Binding a Death-on-Curing Toxin with a Nanobody

A protein surface that mixes charged, polar and oily side chains poses a chemical problem: a binder must cover the oily parts while replacing the hydrogen bonds that polar groups lose when water is displaced. Here the surface is a largely helical face of a Bacteroidota death-on-curing family toxin, from a type II toxin-antitoxin system, and the binder is a nanobody.

Target sequence: MFGEPLYPEVYQKAGLYMYNVVCNHIFQDGNKRTGLQAALIFLLLNNYKFIASVNDDLLIQFTLDVASGQHSLESVQEWFKANIQPL

Starting nanobody: EVQLLESGGGEVQPGGSLRLSCAASGFTFPSYSMSWYRQAPGKQREWVSTIYSNGNTYYAESVKGRFTISRDNAKNTLYLQMSSLRAEDTAVYYCATVLRDRGGRRLEPDEYWGQGTLVTVKP

Computed backbone of the complex, before any changes:
């Protein structure tokens, strides 16, 4: 069986990291903060940043929505696709 | 007091359309994301769609292309336009929001739900 990268695009990986850390860790506040931090670090390392309309309030709201099950993995990935741009 | 009140449910034939409304009060509606969920008989509640304060919208795969979420911030009202309805869309539909940090402290979600409105798509 041939292996391929499961999620080759940067927005897909950022979404995966955030979704997994926010949804799968036992520490409520630490999980959410850690997931957002991991995604932010990953974006910077891959020469991406958020678009100008993404402010702190939107980021916090998005993080809480993910933690509350108001997204699927796919919709988290779509959120990143819509809200990031190359540096 | 946060209140969410859904309306617009009813019976419809397959392929038909309905528009659901959710009247919101008791919080700064324009500042928060709003979501629709649904719960079919015998199933767990499932997420349907979310709209953010900046207007961005997101959908569960099962409803993409058929449902449109929107909001009217002047009326504090959330909408779900449903089209091409199928029998599997039969459910009680809930609007919901997650408010931030009632105590002003940390990333703790404070979830609010409406009472729901029934949508029945005849077989």
């Amino acid at each position: 069986m041939f292996g391929e990268p499961l999620y080759p695009e940067v927005y897909q990986k950022a979404g995966l990291y955030m979704y997994n850390v926010v949804c799968n860790h036992i520490f409520q506040d630490g999980n959410k903060r850690t997931g957002l931090q991991a995604a932010l670090i990953f974006l910077l390392l891959n020469n991406y940043k958020f678009i100008a309309s993404v402010n702190d309030d939107l980021l916090i709201q998005f993080t809480l929505d993910v933690a509350s099950g108001q997204h699927s993995l796919e919709s988290v990935q779509e959120w990143f696709k819509a809200n990031i741009q190359p540096l | 007091e946060v209140q969410l009140l859904e309306s617009g449910g009813g019976e419809v034939q397959p392929g038909g359309s309905l528009r659901l409304s959710c009247a919101a009060s008791g919080f700064t509606f324009p500042s928060y994301s709003m979501s629709w969920y649904r719960q079919a008989p015998g199933k767990q509640r499932e997420w349907v769609s979310t709209i953010y304060s900046n207007g961005n919208t997101y959908y569960a795969e099962s409803v993409k292309g058929r449902f449109t979420i929107s909001r009217d911030n002047a009326k504090n009202t959330l909408y779900l336009q449903m089209s091409s309805l199928r029998a599997e869309d039969t459910a009680v539909y809930y609007c919901a929001t997650v408010l931030r940090d009632r105590g002003g402290r940390r990333l703790e979600p404070d979830e609010y739900w409406g009472q729901g409105t029934l949508v029945t798509v005849k077989p």

All structures and binding changes come from a computational model judging predicted interfaces, and none is measured. Numbering is sequential along each chain, not by an antibody scheme. Each variant is made from the template, the best design so far. Mutated residues belong to the nanobody, whose binding loops are CDR1, CDR2 and CDR3, and the residues they touch belong to the target.

If we introduce alanine 96 to glutamate, arginine 100 to isoleucine and glutamate 108 to serine, should we expect improvement? In CDR3, Ala96 has no steady contact, Arg100 rests on target Ile60 and Leu64 and hydrogen-bonds to Gln61, and Glu108 lies near the like-charged Asp29. No, expect a decline. The model cannot place this variant reliably, so its contacts are unknown. Losing arginine's reach may outweigh any relief of repulsion.

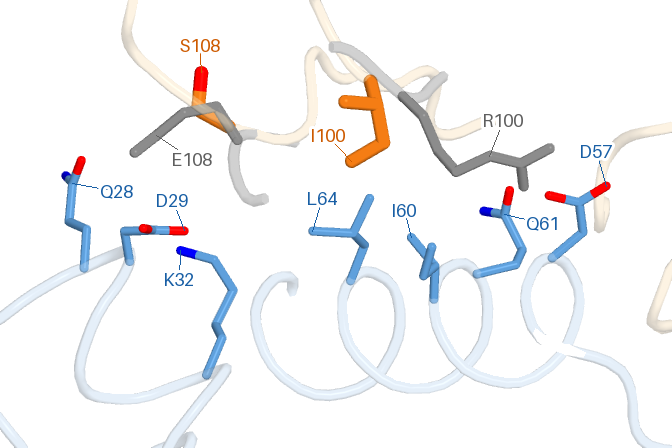
Arginine 100 to isoleucine and glutamate 108 to serine, overlaid on the template pose near target Asp29 and Ile60, with old side chains gray, new ones orange and target residues blue. The close-ups each come from a single predicted structure, whose polar contacts are dashed; some don't hold up in repeat predictions, and the text doesn't count them.

Are serine 33 to valine, tyrosine 58 to glutamate and leucine 107 to asparagine expected to increase affinity? Ser33 hydrogen-bonds to target Gln61 and Asp65, Tyr58 lies against His71, Glu78 and Trp79, and Leu107 touches Lys32 and Ile60. No, a decrease is expected. No dependable pose emerges, but valine lacks serine's hydroxyl, and glutamate could repel target Glu78.

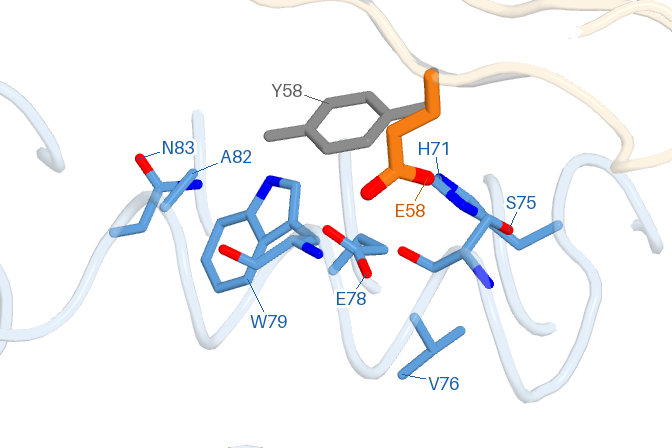
Tyrosine 58 to glutamate, overlaid on the template pose near target His71, Glu78 and Trp79.

Is tyrosine 52 to glutamate with arginine 100 to lysine an upgrade or a downgrade? Tyr52, in CDR2, sits among target Leu58, Phe62 and Trp79 and hydrogen-bonds to Asp65 and His71, while Arg100 covers Ile60 and Leu64. A predicted downgrade. The geometry is unresolved, though trading a ring for an acid beside target Asp65 is a plausible cost.

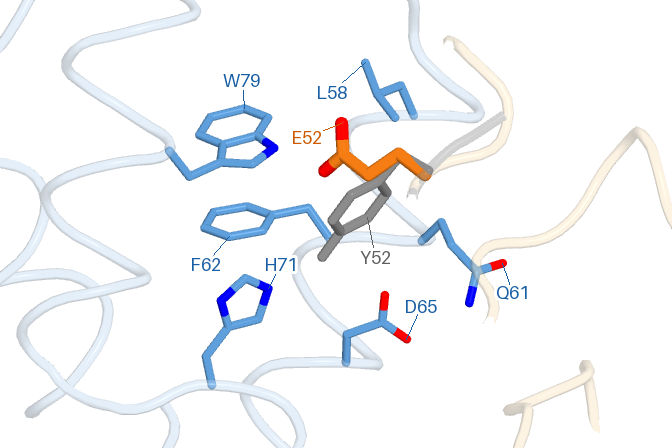
Tyrosine 52 to glutamate, overlaid on the template pose near target Phe62, Asp65 and His71.

After tyrosine 52 to tryptophan, leucine 107 to aspartate and glutamate 111 to tyrosine, how well does the nanobody bind? Tyr52 bonds to target Asp65 and His71, Leu107 touches Lys32 and Ile60, and Glu111 bonds to Ser68. Probably less well, the model predicts. It settles on no arrangement. Tryptophan may not reproduce tyrosine's hydrogen bonds, and aspartate is a poor match for oily Ile60.

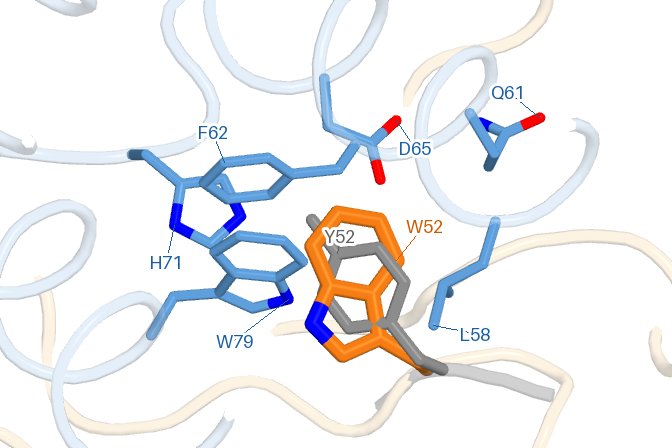
Tyrosine 52 to tryptophan, with target Asp65, His71 and Trp79.

Do serine 35 to histidine, threonine 50 to asparagine and arginine 100 to histidine strengthen or weaken the complex? Ser35 and Thr50 both hydrogen-bond to target Gln70, and Arg100 spans Ile60, Gln61 and Leu64. They are predicted to weaken it. Placement is uncertain, but larger residues may crowd the Gln70 loop, and histidine lacks arginine's length.

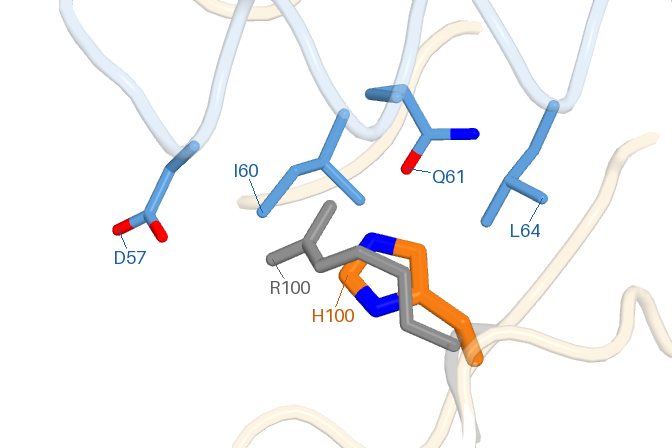
Arginine 100 to histidine, with target Asp57, Ile60 and Leu64.

Does serine 33 to leucine with valine 98 to arginine make a weaker or stronger partner? Ser33 bonds to target Gln61 and Asp65, and the backbone of Val98 also bonds to Gln61. Weaker, by prediction. With no trustworthy pose, one can only suggest that the added bulk obstructs a close approach to this helix.

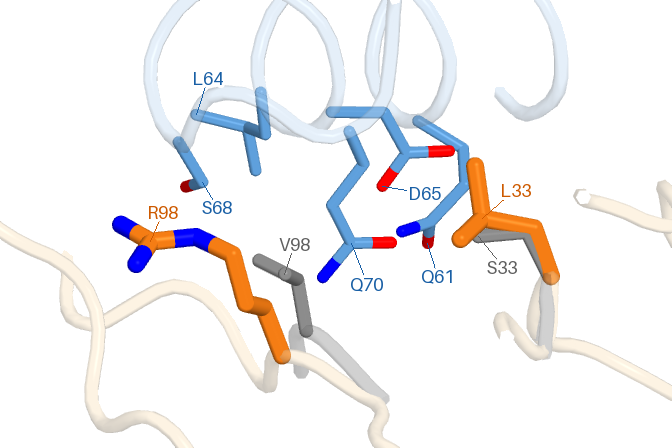
Valine 98 to arginine and serine 33 to leucine, overlaid on the template pose near target Gln61 and Asp65.

If we introduce tyrosine 58 to isoleucine, proline 109 to glycine and glutamate 111 to asparagine, should we expect improvement? Tyr58 covers target His71, Glu78 and Trp79 and bonds to Asn83, Pro109 rests on Leu64, and Glu111 bonds to Ser68. Yes, improvement is expected, and this variant becomes the template. Ile58 meets His71 and Ser75, Gly109 only grazes Leu64, and Asn111 has no steady partner. Nanobody Asn54 gains hydrogen bonds to target Ser53 and Asn83, while framework Tyr37 and Trp47 lose bonds to the target backbone. The mutated residues mostly shed contacts, so the benefit may come from the nanobody settling differently.

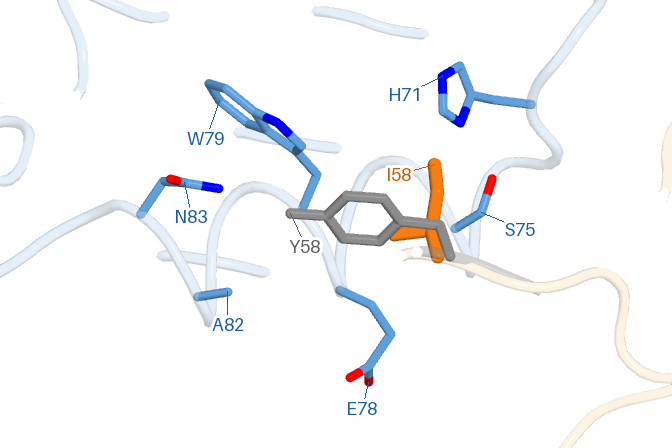
Tyrosine 58 to isoleucine, with target His71, Ser75 and Trp79.

Are threonine 50 to glutamine, serine 53 to tryptophan and arginine 100 to asparagine expected to increase affinity? Thr50 bonds to target Gln70, nanobody Ser53 brushes Leu58, and Arg100 now forms a salt bridge with Asp57. No, a large decrease is expected. The variant has no reliable placement. Asparagine cannot keep the salt bridge, and the other two mutations may overfill the space around CDR2.

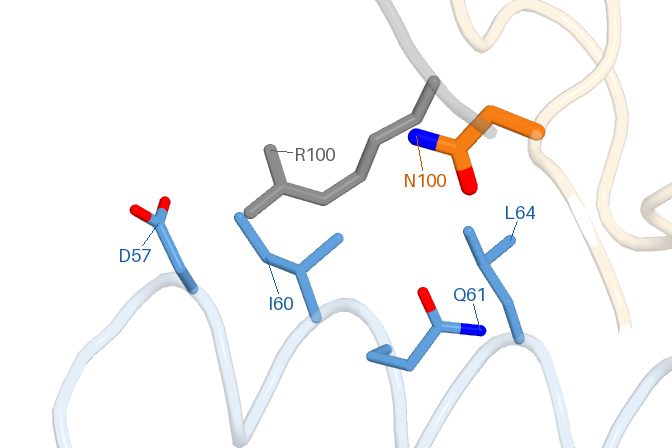
Arginine 100 to asparagine, with target Asp57, Ile60 and Leu64.

Is threonine 50 to glutamate with arginine 102 to lysine an upgrade or a downgrade? Thr50 bonds to target Gln70, and Arg102 pairs with the charge of Asp57. A large predicted downgrade. The new contacts are unresolved. Lysine preserves the positive charge, so suspicion falls on glutamate, which may be too long and brings an acid near target Asp65.

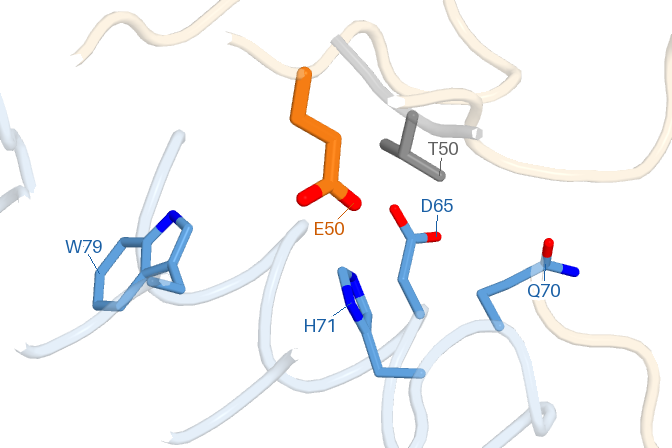
Threonine 50 to glutamate, with target Asp65, Gln70 and His71.

After isoleucine 58 to glutamine and leucine 107 to proline, how well does the nanobody bind? Ile58 touches target His71 and Ser75, while Leu107 lies against Lys32, Arg33 and Ile60 and bonds to Lys32 through its backbone. Less well, by prediction. No pose is convincing. Glutamine gives up nonpolar surface, and proline could distort the backbone that holds Lys32.

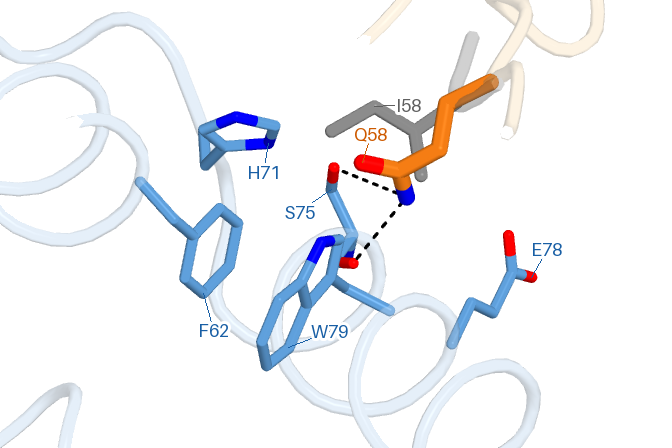
Isoleucine 58 to glutamine, with target His71, Ser75 and Trp79.

Do tyrosine 32 to glutamine, serine 33 to tyrosine and valine 98 to asparagine strengthen or weaken the complex? All three original residues contact target Gln61, with Ser33 also bonding to Asp65 and Val98 touching Leu64. They are predicted to weaken it greatly. The structure is uncertain, but a ring may not fit in serine's place, and asparagine offers oily Leu64 a polar neighbor.

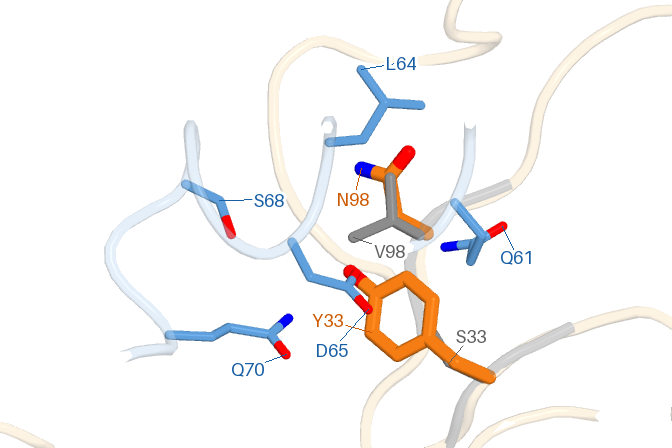
Valine 98 to asparagine and serine 33 to tyrosine, overlaid on the template pose near target Gln61, Leu64 and Asp65.

Does phenylalanine 29 to aspartate with isoleucine 58 to phenylalanine make a weaker or stronger partner? Phe29, in CDR1, has no lasting target contact, and Ile58 touches His71 and Ser75. Much stronger, the model predicts, and both mutations enter the template. Phe58 lies against target His71, Glu78 and Trp79, and nanobody Trp47 regains His71, although Ser35 loses its bond to target Gln70. A nonpolar ring probably covers this aromatic patch better than isoleucine does. Asp29 of the nanobody makes no steady contact, but could contribute indirectly.

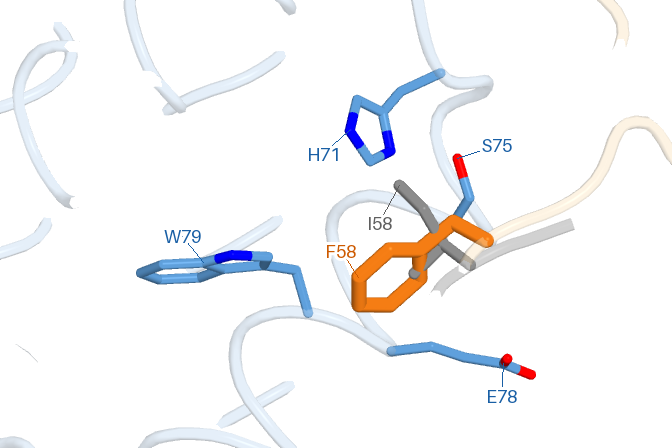
Isoleucine 58 to phenylalanine, with target His71, Glu78 and Trp79.

If we introduce valine 98 to threonine, arginine 100 to tyrosine and leucine 107 to tryptophan, should we expect improvement? Val98 contacts target Gln61 and Leu64, Arg100 forms a salt bridge with Asp57, and Leu107 touches Lys32, Arg33, Ile60 and Thr63. No, expect a decline. Thr98 and Trp107 keep their predecessors' partners, while Tyr100 covers Ile60 and Leu64 and hydrogen-bonds to Asp57. Neutral hydrogen bonds may be a poor substitute for the charge pair.

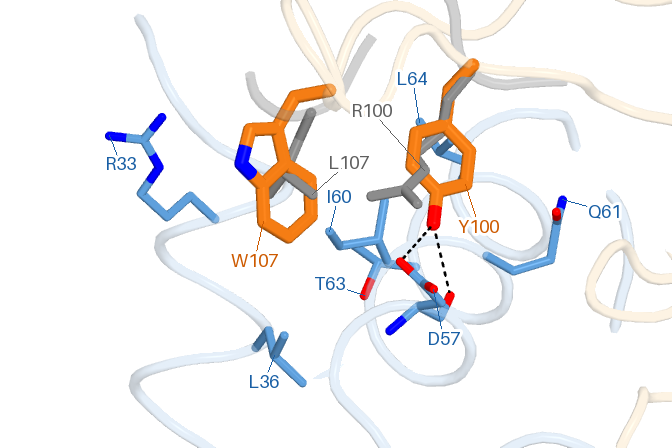
Leucine 107 to tryptophan and arginine 100 to tyrosine, with target Arg33, Asp57 and Ile60.

Are serine 31 to alanine, phenylalanine 58 to glutamine and glutamate 108 to glycine expected to increase affinity? Ser31 touches target Asp57, Phe58 covers His71, Glu78 and Trp79, and Glu108 skims Lys32 and Leu64. No, a large decrease is expected. The model finds no dependable fit. Losing the ring seems the likeliest cause, though glycine could also loosen CDR3.

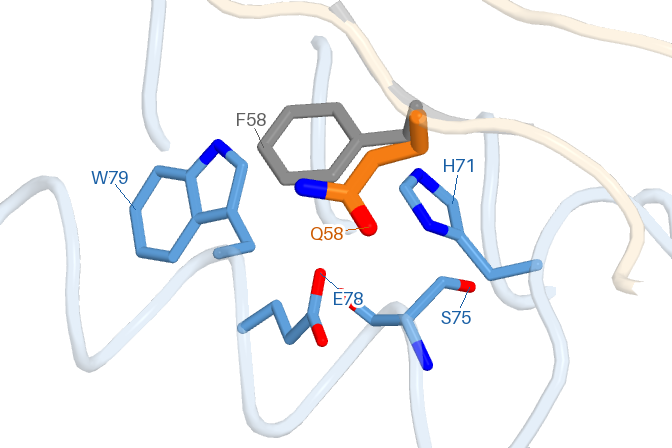
Phenylalanine 58 to glutamine, overlaid on the template pose near target His71 and Trp79.

Are serine 31 to histidine, asparagine 56 to glutamate and leucine 107 to tyrosine together an upgrade or a downgrade? Ser31 touches target Asp57, Asn56 bonds to Asn83, and Leu107 sits among Lys32, Arg33, Ile60 and Thr63. A predicted downgrade. His31 adds a bond to Asp57, Glu56 keeps Asn83, and Tyr107 also reaches Leu36, none of which explains the decline. The cost may lie elsewhere, as nanobody Ser33 and Asn54 lose bonds to target Gln61 and Ser53, and nanobody Tyr52 leaves target Trp79.

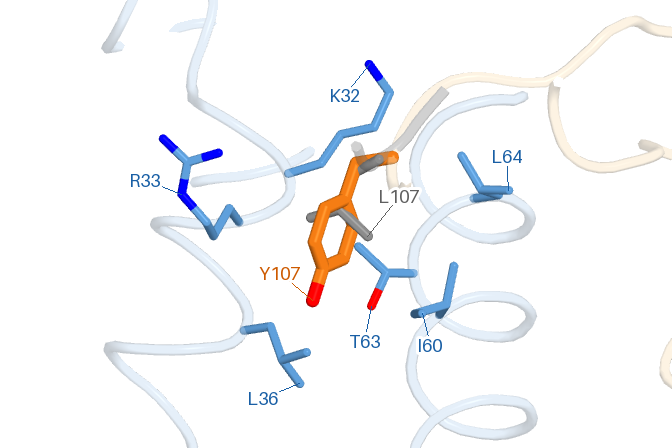
Leucine 107 to tyrosine, with target Lys32, Leu36 and Ile60.

After serine 33 to threonine and asparagine 111 to glycine, how well does the nanobody bind? Ser33 bonds to target Gln61 and Asp65, while Asn111 scarcely reaches Ser68. Far less well, by prediction. Thr33 keeps Asp65 but loses Gln61, Gly111 has no steady contact, and nanobody Glu61 comes near the like-charged target Glu74. Even one extra methyl group may upset the hydrogen bonding at position 33, though the glycine could share the blame.

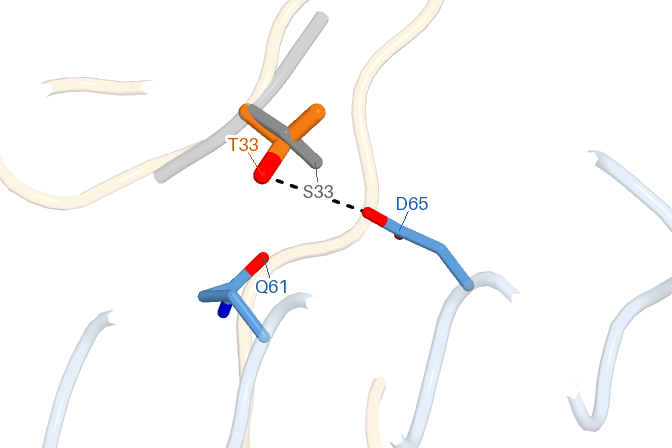
Serine 33 to threonine, with target Gln61 and Asp65.

Do tyrosine 52 to asparagine and asparagine 56 to valine strengthen or weaken the complex? Tyr52 rests on target Phe62 and Trp79 and bonds to Asp65 and His71, while Asn56 bonds to Asn83. They are predicted to weaken it greatly. No credible pose results. Asparagine is probably too short to stand in for tyrosine, and valine's side chain cannot hydrogen-bond.

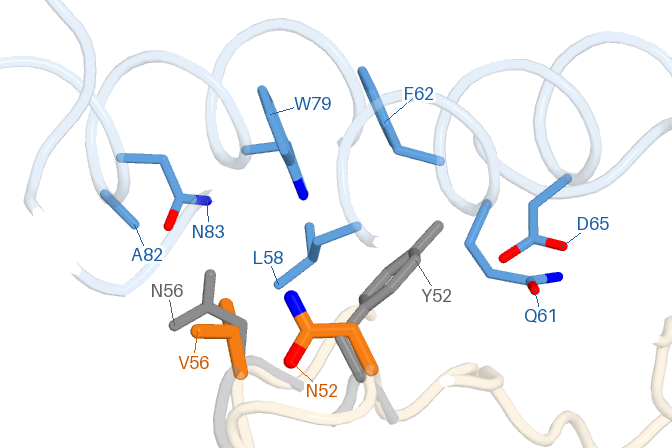
Tyrosine 52 to asparagine and asparagine 56 to valine, overlaid on the template pose near target Phe62, Trp79 and Asn83.

Do tyrosine 32 to alanine, asparagine 56 to aspartate and arginine 100 to tyrosine make a weaker or stronger partner? Tyr32 grazes target Gln61, Asn56 bonds to Asn83, and Arg100 pairs with Asp57. Much weaker, the model predicts. Ala32 still grazes Gln61, Asp56 bonds to Trp79 and Asn83, and Tyr100 bonds to Asp57, while nanobody Asn54 loses target Ser53. Removing the salt bridge and adding negative charge against an acidic face may account for the drop.

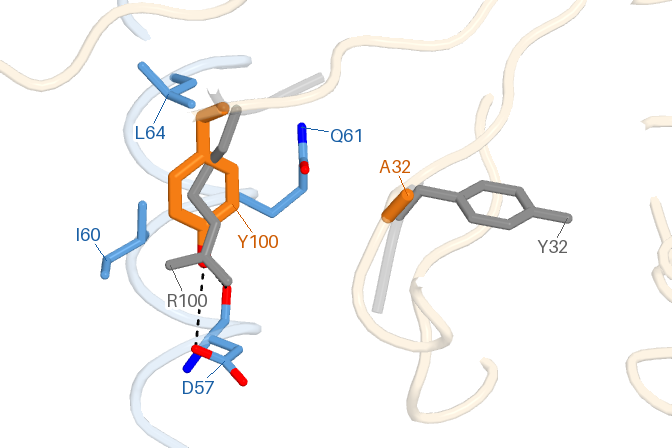
Arginine 100 to tyrosine and tyrosine 32 to alanine, with target Asp57, Ile60 and Gln61.

The best design overall carries phenylalanine 29 to aspartate, tyrosine 58 to phenylalanine, proline 109 to glycine and glutamate 111 to asparagine. It is predicted to bind far better than the start, with moderate confidence in its modelled interface.

Final nanobody: EVQLLESGGGEVQPGGSLRLSCAASGFTDPSYSMSWYRQAPGKQREWVSTIYSNGNTFYAESVKGRFTISRDNAKNTLYLQMSSLRAEDTAVYYCATVLRDRGGRRLEGDNYWGQGTLVTVKP

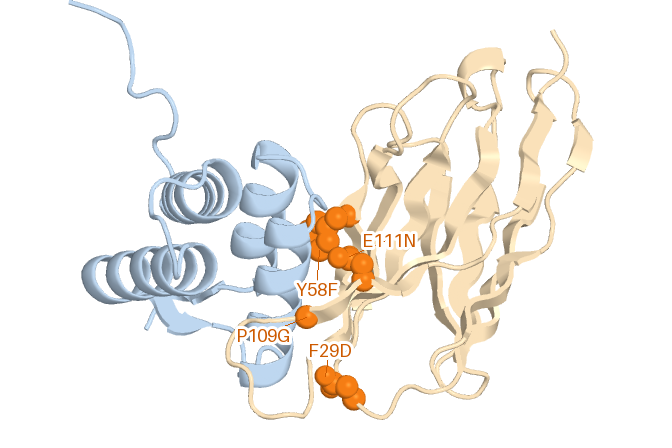
The final complex, with the target pale blue, the nanobody pale orange and side chains that differ from the start as orange spheres.

The predictions favor two aromatic rings in CDR2: Tyr52, hydrogen-bonding to target Asp65 and His71, and Phe58, lying against His71 and Trp79. Around these they favor compact polar residues, with Ser33 bridging target Gln61 and Asp65, Thr50 holding Gln70, and Asn54 and Asn56 reaching Asn83. In CDR3 they favor Arg100, which both pairs with target Asp57 and covers Ile60 and Leu64, and the aliphatic Val98 and Leu107, whose backbones bond to target Gln61 and Lys32.

Every variant combines mutations, so each positional preference is an inference. Taken together, the predictions argue against added bulk at nanobody positions 33 and 50, glutamine or glutamate at 58, new acids facing the target's acids, and replacement of Tyr52, Arg100 or Leu107. They also caution against choosing a side chain for its extra contacts when established hydrogen bonds or a salt bridge are lost in exchange.